# Nanobody variants against a Rhodobacterales response regulatory domain

The target is a response regulatory domain-containing protein from Rhodobacterales.

Target sequence: MPQTSGNASVRTCLIVEDSTYDQRMMARTVRAVMSPVEVRFAATLEEARLALATIRVSFILLDNNLPDGKGANFAMELAQDARYGRIPVIIVSDWPSPFMWEKAALAGVRKVLMKSDFTASAFTSALPRQITLH

Starting nanobody, numbered sequentially rather than by an antibody scheme: QVQLQESGGGLVQAGGSLRLSCAASGSTFSVFSWGWYRQAPGKEREFVAAIFNLGIIIYADSVKGRFTISRDNAKNTVYLQMNSLKPEDTAVYYCAVDLNPNSDKYYWGQGTQVTVSS

Predicted complex (target, then binder):
């Protein structure tokens, strides 16, 4: 029986990544750590903004290098928005930019990982416990 | 196009102080963030300090309490006051700017050498 509750709903992971190969790799890792989970994709920052405005997102995996900007800048944008500033963000990217780690720290990003380091254990350790306990 | 010019580097004894400057010039622009990075021989470039356009400041743990970043927006200039210098601070120091948070345009200076003798 799938868990259901008026208070506890299926977690939704928004993966912001323009590579379909990397989207699938990240989704596999998320599903291996957390089940049930709903996974949604955005290939651009603009698609990510639309998703946030239309669905309830529990946490975000965010590539830094996207067609329409840098993920670290977007993380700072989210941190300043009362609607989305509490959503946990993990940056997963092989392409750092100047200020990426500093912007991530300022934005309260949970962790910055290279894609080669994005394993089930690294992902589990980066999440808040209240997301992983159920 | 933005050009960055660092100045103020040199040789100083341990415990001494230096003040670095970095002036930005070029076409019309506004700066979202300024940063200082450094690179010692054989090491990767590492973060030192940043100041963002709302005045928020971040330092690397290794320089907190010793270094102070500041800016003069009227002069398009960022400064790094370096006090209580240690031999470990020896590096080429680079200025960096991010002109627009929605842009992937970043600019680097040429670097200025700081040498701290024991």
């Amino acid at each position: 029986m799938p868990q259901t509750s008026g208070n506890a709903s299926v977690r939704t992971c928004l993966i912001v990544e323009d590579s379909t190969y990397d989207q699938r790799m990240m989704a596999r890792t998320v599903r291996a750590v957390m089940s049930p989970v709903e996974v949604r994709f955005a290939a651009t920052l603009e698609e990510a903004r639309l998703a946030l405005a239309t669905i309830r997102v529990s946490f975000i995996l965010l590539d830094n290098n996207l067609p329409d900007g840098k993920g670290a800048n977007f993380a700072m944008e989210l941190a300043q928005d009362a609607r989305y500033g509490r959503i946990p963000v993990i940056i997963v990217s092989d392409w750092p930019s100047p200020f990426m780690w500093e912007k991530a720290a300022l934005a309260g990003v949970r962790k910055v990982l290279m894609k080669s380091d994005f394993t089930a254990s690294a992902f589990t350790s980066a999440l808040p416990r209240q997301i992983t306990l159920h | 196009q933005v050009q960055l010019q660092e100045s103020g580097g040199g040789l100083v004894q341990a415990g001494g102080s230096l003040r670095l400057s970095c002036a930005a010039s070029g076409s019309t622009f506004s700066v979202f963030s300024w940063g200082w990075y450094r690179q010692a021989p054989g090491k990767e470039r590492e973060f030192v300090a940043a100041i963002f356009n709302l005045g928020i400041i971040i330092y690397a743990d290794s320089v907190k309490g010793r270094f102070t970043i500041s800016r003069d927006n009227a002069k398009n200039t960022v400064y790094l006051q370096m006090n209580s210098l240690k031999p470990e601070d020896t590096a080429v120091y680079y200025c960096a700017v991010d002109l627009n948070p929605n842009s992937d345009k970043y600019y680097w200076g040429q670097g200025t050498q700081v040498t701290v003798s024991s």

Every structure and outcome here is computed, and none has been measured in an experiment.

## K105W

K105W in the binder likely gives a poorer binder than the starting design, which is the first incumbent. The mutation replaces a flexible, positively charged side chain in CDR3 with a large aromatic one. Neither sequence can be placed reliably on the target, so there are no contacts to explain the difference.

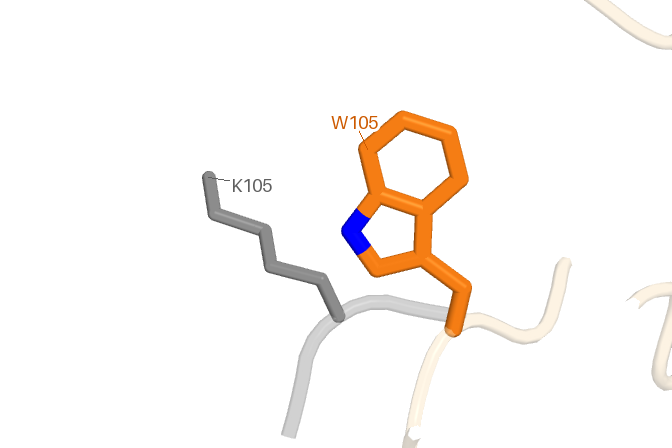
Binder mutation K105W, with the old side chain in gray and the new one in orange; target residues are blue in the close-ups, but none is near enough to appear here. The close-ups each come from a single predicted structure, whose polar contacts are dashed; the description keeps to bonds found in a majority of the models.

## N102A

With N102A, the predicted affinity of the binder for the target falls. Alanine removes an amide from CDR3, along with that group's capacity for hydrogen bonding. The binding mode is still unresolved, so we cannot point to any lost bond. The incumbent stays.

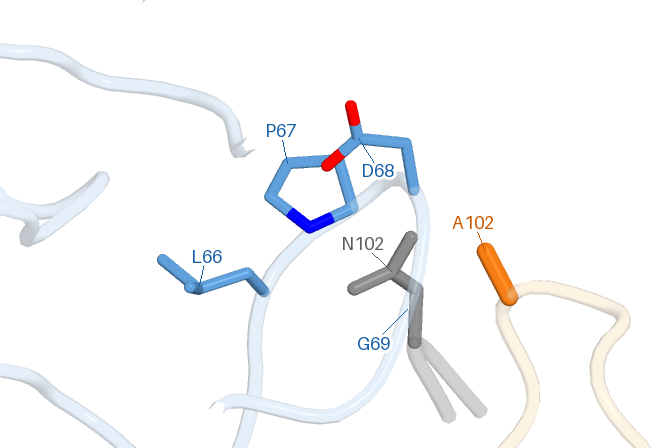
Binder mutation N102A near target L66, P67, D68 and G69, with the old binder laid onto the new pose.

## A96K/P101G

There is reason to expect that A96K/P101G makes binding to the target weaker. Lysine puts a long, charged side chain at the base of CDR3, while glycine frees a stretch of backbone that proline restrains. Either could unsettle the loop, but without a dependable model of the complex this is conjecture. Neither mutation is kept.

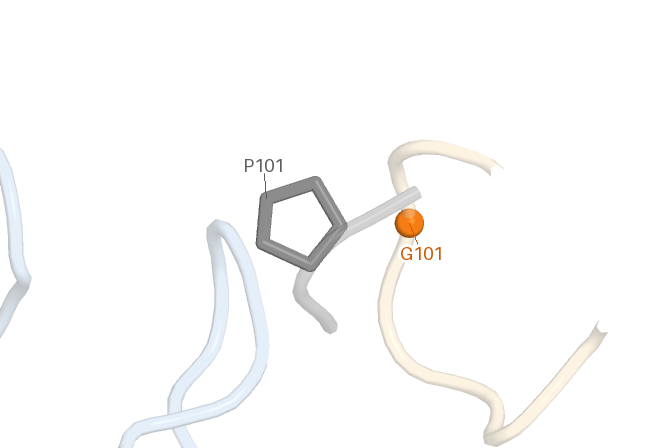
Binder mutation P101G, with the old binder laid onto the new pose and no target residue near enough to draw.

## F52W

In predicted binding, the F52W variant is impaired. This CDR2 position stays aromatic but gains a larger ring system and a hydrogen-bond donor. Its partners are uncertain both before and after the mutation, leaving the result unexplained. The binder keeps F52.

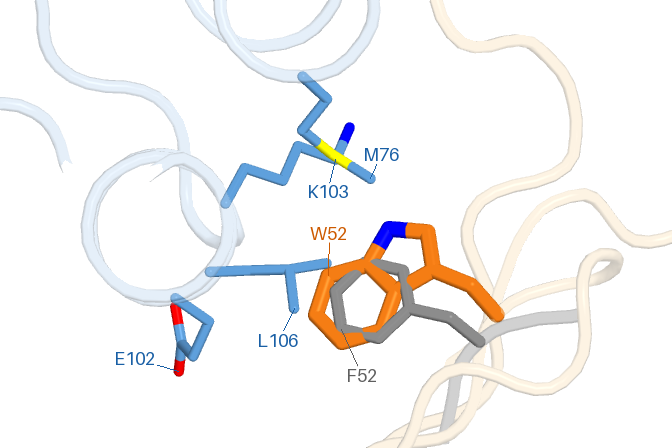
Binder mutation F52W beside target M76, E102, K103 and L106.

## V97M

V97M likely makes a better binder than the incumbent. The complex now has a credible pose, yet binder M97, in CDR3, makes no consistent contact with the target, so the benefit is presumably indirect. Methionine is longer and more flexible than β-branched valine, and it may help CDR3 settle into a shape that suits the target. This variant becomes the incumbent.

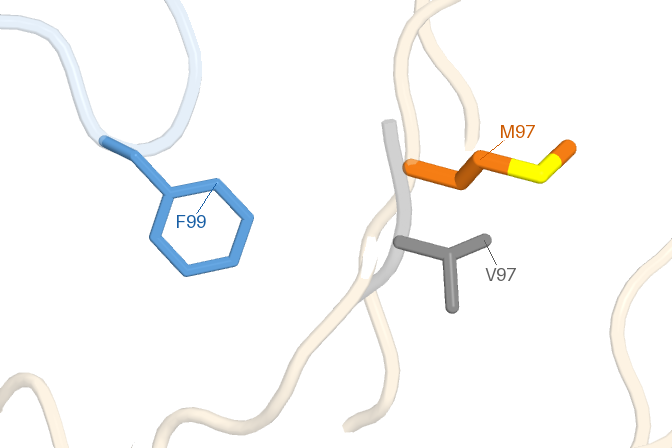
Binder mutation V97M, shown with target F99.

## F32Y/I56K

With F32Y/I56K, the predicted affinity for the target drops sharply. In the incumbent, binder F32 in CDR1 rests against target N73, M76 and K103, and binder I56 in CDR2 lies against target L106. All of these target residues are in helices. The variant no longer docks convincingly.

Both mutations add polarity at a packing contact. Tyrosine needs room and a partner for its hydroxyl, and lysine brings a charge to a leucine surface that cannot compensate for it. Either could be responsible, and both are discarded.

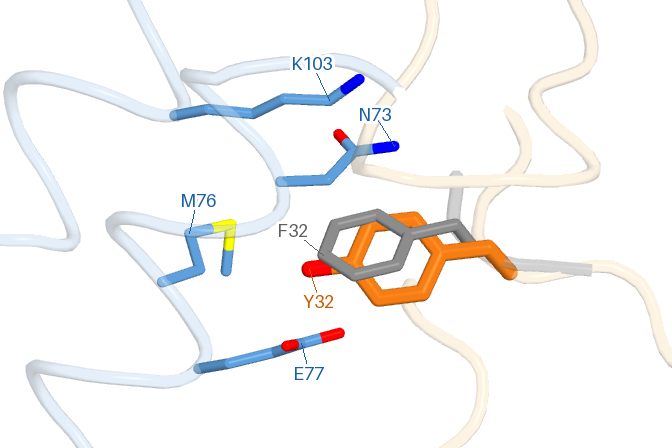
Binder mutation F32Y near target N73, M76, E77 and K103, with the variant laid onto the earlier design's pose.

## G35R/I58T

G35R/I58T is expected to make binding much weaker. Binder G35, in CDR1, only grazes target F99, while binder I58, in CDR2, sits against target L106. After the mutations, the complex has no trustworthy arrangement.

Glycine may be leaving room for the target's phenylalanine that arginine would fill. Threonine, smaller and more polar than isoleucine, would also cover the target's leucine less well. The two explanations cannot be separated here, and the incumbent is unchanged.

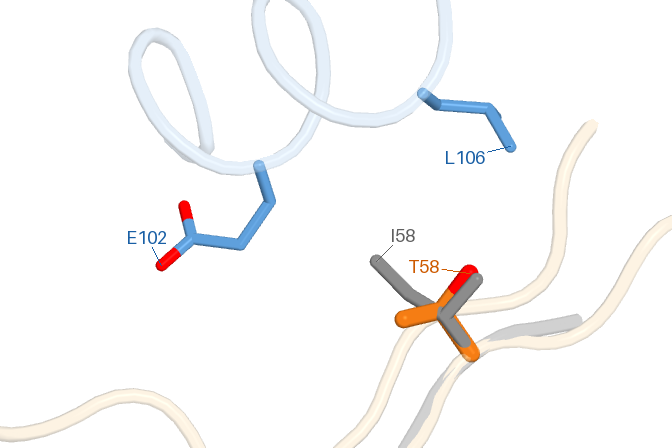
Binder mutation I58T near target E102 and L106, with the variant laid onto the earlier design's pose.

## S33D/D98P

The S33D/D98P variant is improved in predicted binding. In the incumbent, binder S33 in CDR1 touches target F99 and hydrogen-bonds to target K103. Binder D98 in CDR3 forms a salt bridge with that same lysine and a hydrogen bond with target N73.

In the variant, binder D33 takes over the salt bridge to target K103 while staying against target F99. The binder's new P98 gives up the aspartate's polar contacts and nestles against the target's own P98 and F99, a nonpolar patch on a loop. The mutations look complementary, since one preserves the charge pairing while the other adds hydrophobic contact, but neither is tested alone.

The pose also shifts. The backbone of binder P101 now hydrogen-bonds to target N73, binder D104 forms a salt bridge with target K70, and binder Y106 hydrogen-bonds to the backbone of target F99. Meanwhile, binder F32 leaves target N73, M76 and K103. The gain may therefore reflect the whole rearrangement. Both mutations join M97 in the new incumbent.

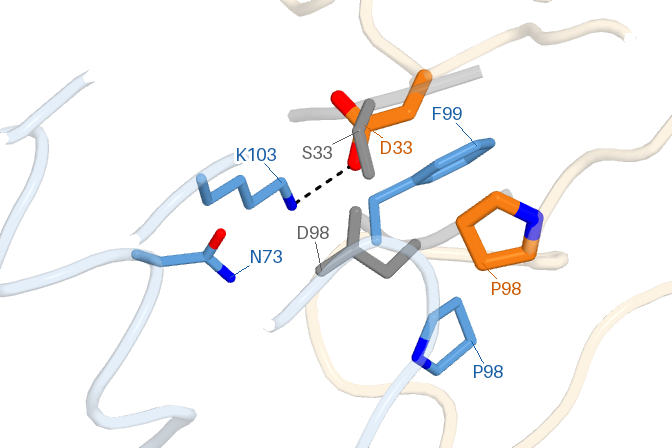
Binder mutations D98P and S33D with target N73, P98, F99 and K103.

## D104W/K105I

D104W/K105I likely gives a far poorer binder than the incumbent. Of these CDR3 neighbors, binder D104 holds the salt bridge to target K70, whereas binder K105 merely brushes target P98. With both replaced by hydrophobic residues, the binding mode becomes uncertain.

Tryptophan cannot supply the negative charge that pairs with the target's lysine, which makes it the more obvious suspect. Isoleucine could contribute too, perhaps by altering the loop's shape. The pair is dropped.

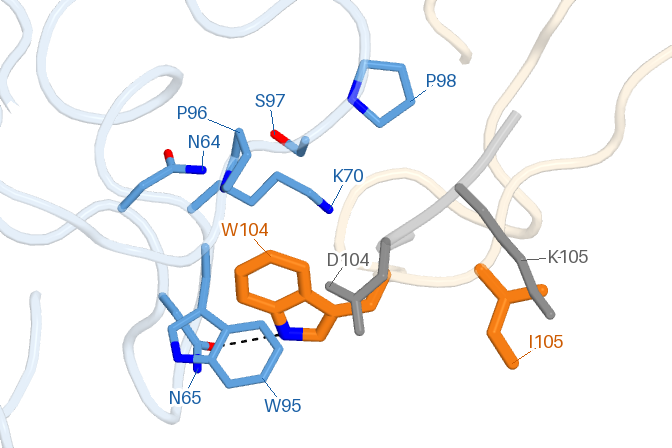
Binder mutations D104W and K105I near target residues including K70, W95, S97 and P98.

## M97V/Y106D

With M97V/Y106D, the computed affinity falls steeply. Binder Y106, in CDR3, does double duty in the incumbent: it lies against target P98 and F99 and hydrogen-bonds to the F99 backbone. Binder M97 still has no regular partner on the target. The variant cannot be positioned with confidence.

Aspartate removes the aromatic ring and presents a charge to a nonpolar patch, which is a plausible cost. However, M97V also undoes an earlier gain, so the loss cannot be assigned to Y106D alone. The incumbent keeps both residues.

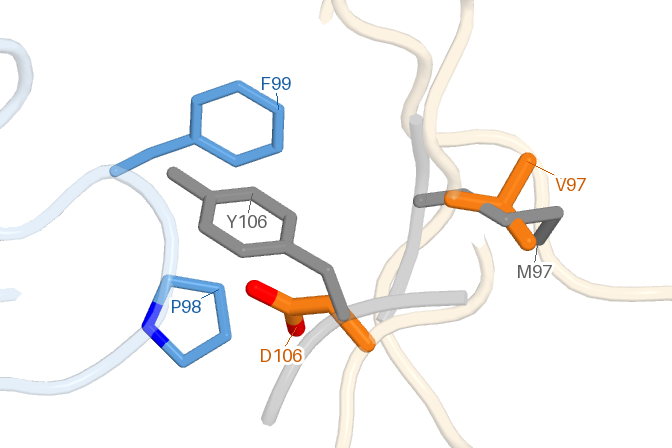
Binder mutations Y106D and M97V near target P98 and F99, with the variant laid onto the earlier design's pose.

## S103L

There is reason to expect that S103L makes binding much weaker. Binder S103, in CDR3, has only glancing contact with target K70, S97 and P98, yet leucine here leaves the complex without a well-defined pose.

Light contact does not guarantee spare room. A bulkier, nonpolar side chain may crowd these target loops or disturb the adjacent salt bridge between binder D104 and target K70. Serine is retained.

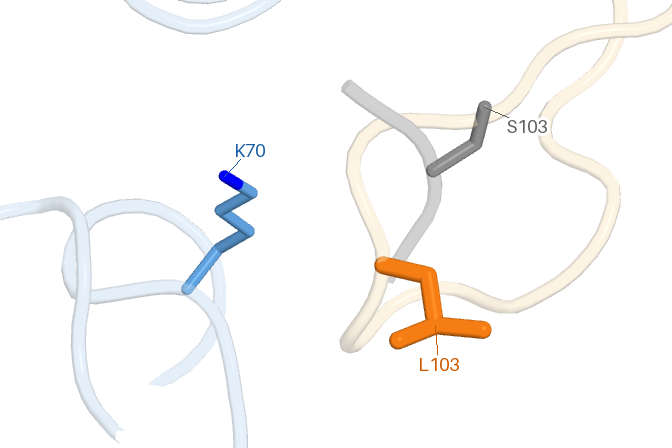
Binder mutation S103L beside target K70.

## I58F/K105W

In predicted binding, the I58F/K105W variant is improved. Where binder I58 reaches only target L106, F58 spreads across target E102, A105 and L106. A broad ring suits this helical face, which offers alanine, leucine and the nonpolar stem of a glutamate. Binder W105 just skims target P98, as the lysine did, and binder F52 loses its contact with target M76.

The contacts point toward F58, and K105W alone was unfavorable in the starting design. That design had no settled pose, though, so the comparison does not isolate either mutation here. Both pass into the new incumbent.

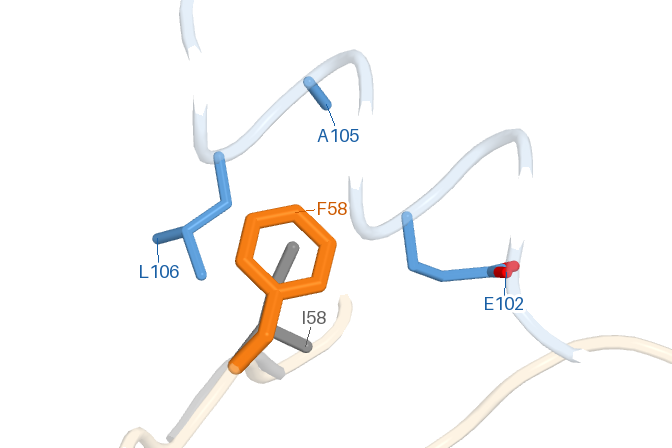
Binder mutation I58F with target E102, A105 and L106.

## N53G/L99P

N53G/L99P likely leaves the binder on par with the incumbent. Neither binder position, 53 in CDR2 or 99 in CDR3, engages the target consistently before or after mutation. Glycine loosens a backbone and proline restricts one, which may explain some adjustments nearby: binder F52 picks up target M76 and E102, and binder N102 hydrogen-bonds to the backbone of target K70.

These added contacts bring no clear net gain, a reminder that more contacts need not mean a better design. The incumbent stays.

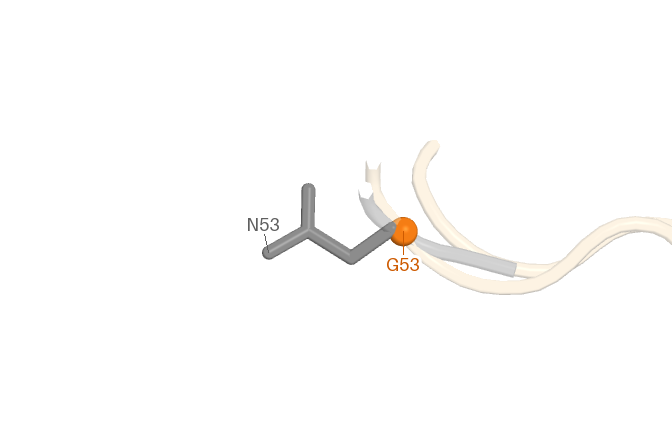
Binder mutation N53G, with no target residue near enough to draw.

## N53G/M97V

With N53G/M97V, the predicted affinity falls a long way. Neither binder N53 nor M97 holds onto the target in the incumbent, yet the variant loses its reliable pose.

N53G was tolerated alongside L99P, so suspicion falls on the return to valine, although proline could have masked a cost of the glycine. This fits the idea that M97 supports the binding shape of CDR3. The variant is set aside.

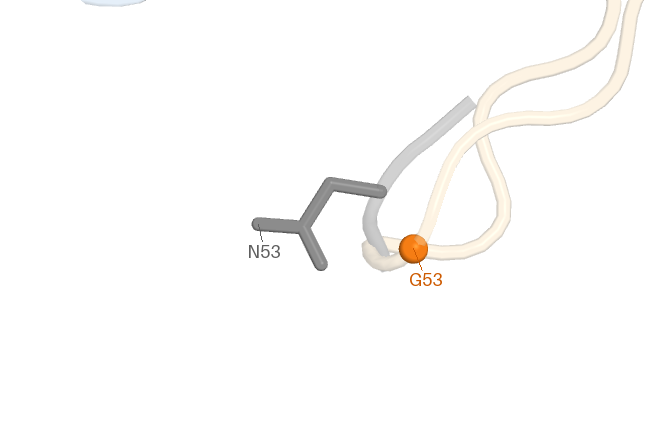
Binder mutation N53G, with the variant laid onto the earlier design's pose and no target residue near enough to draw.

## F29N/M97V

F29N/M97V is expected to make binding much weaker. Binder positions 29, in CDR1, and 97 lack persistent target contacts in both designs. A pose survives, but the backbone hydrogen bond from binder P101 to target N73 disappears.

Replacing phenylalanine with asparagine could disturb the internal packing of CDR1. Still, every variant that restores V97 fares far worse, and the lost bond belongs to CDR3, both of which fit an indirect role for methionine. Neither mutation is kept.

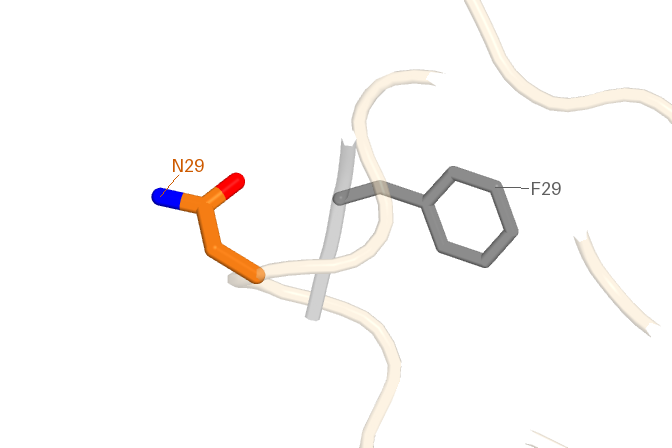
Binder mutation F29N, with no target residue near enough to draw.

## The final design

The best design overall carries S33D/I58F/V97M/D98P/K105W. It is predicted to bind far better than the starting nanobody, although its modelled interface is only moderately confident.

Final sequence: QVQLQESGGGLVQAGGSLRLSCAASGSTFSVFDWGWYRQAPGKEREFVAAIFNLGIIFYADSVKGRFTISRDNAKNTVYLQMNSLKPEDTAVYYCAMPLNPNSDWYYWGQGTQVTVSS

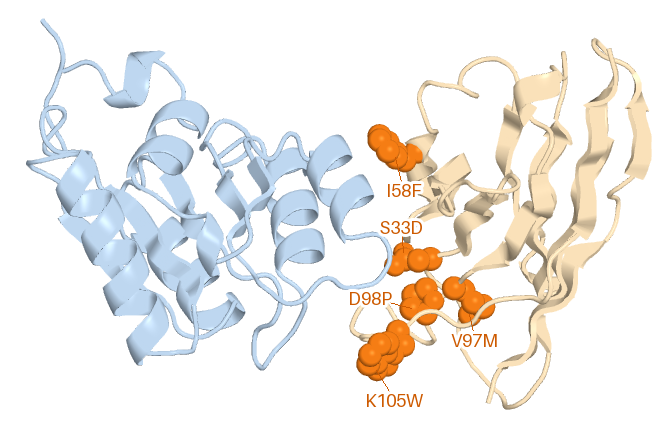
The whole final complex, with the target in pale blue, the binder in pale orange and the side chains that differ from the start as orange spheres.

## What this target wants from a binder

The predictions favor a largely nonpolar pocket around target F99. The binder builds it from framework Y37 and F47, CDR2 A50 and F52, and CDR3 P98 and Y106, with D33 alongside. Binder P98 and Y106 also cover target P98, and the tyrosine adds a hydrogen bond to the target's backbone. On the neighboring helical surface, the models favor hydrophobic CDR2 side chains: binder F52, I56 and F58 gather around target L106, with F58 extending to target E102 and A105.

The favored polar contacts are acidic side chains facing the target's lysines, binder D33 with target K103 and binder D104 with target K70, together with the backbone bond from binder P101 to target N73. Behind the interface, methionine is preferred to valine at binder position 97.

The predictions argue against leucine at binder position 103, where small, polar serine fares much better. With less certainty, because these mutations come in pairs, they also discourage a large charged residue at binder position 35, polar or charged replacements at 56 and 58, and loss of the acid at 104 or the aromatic ring at 106.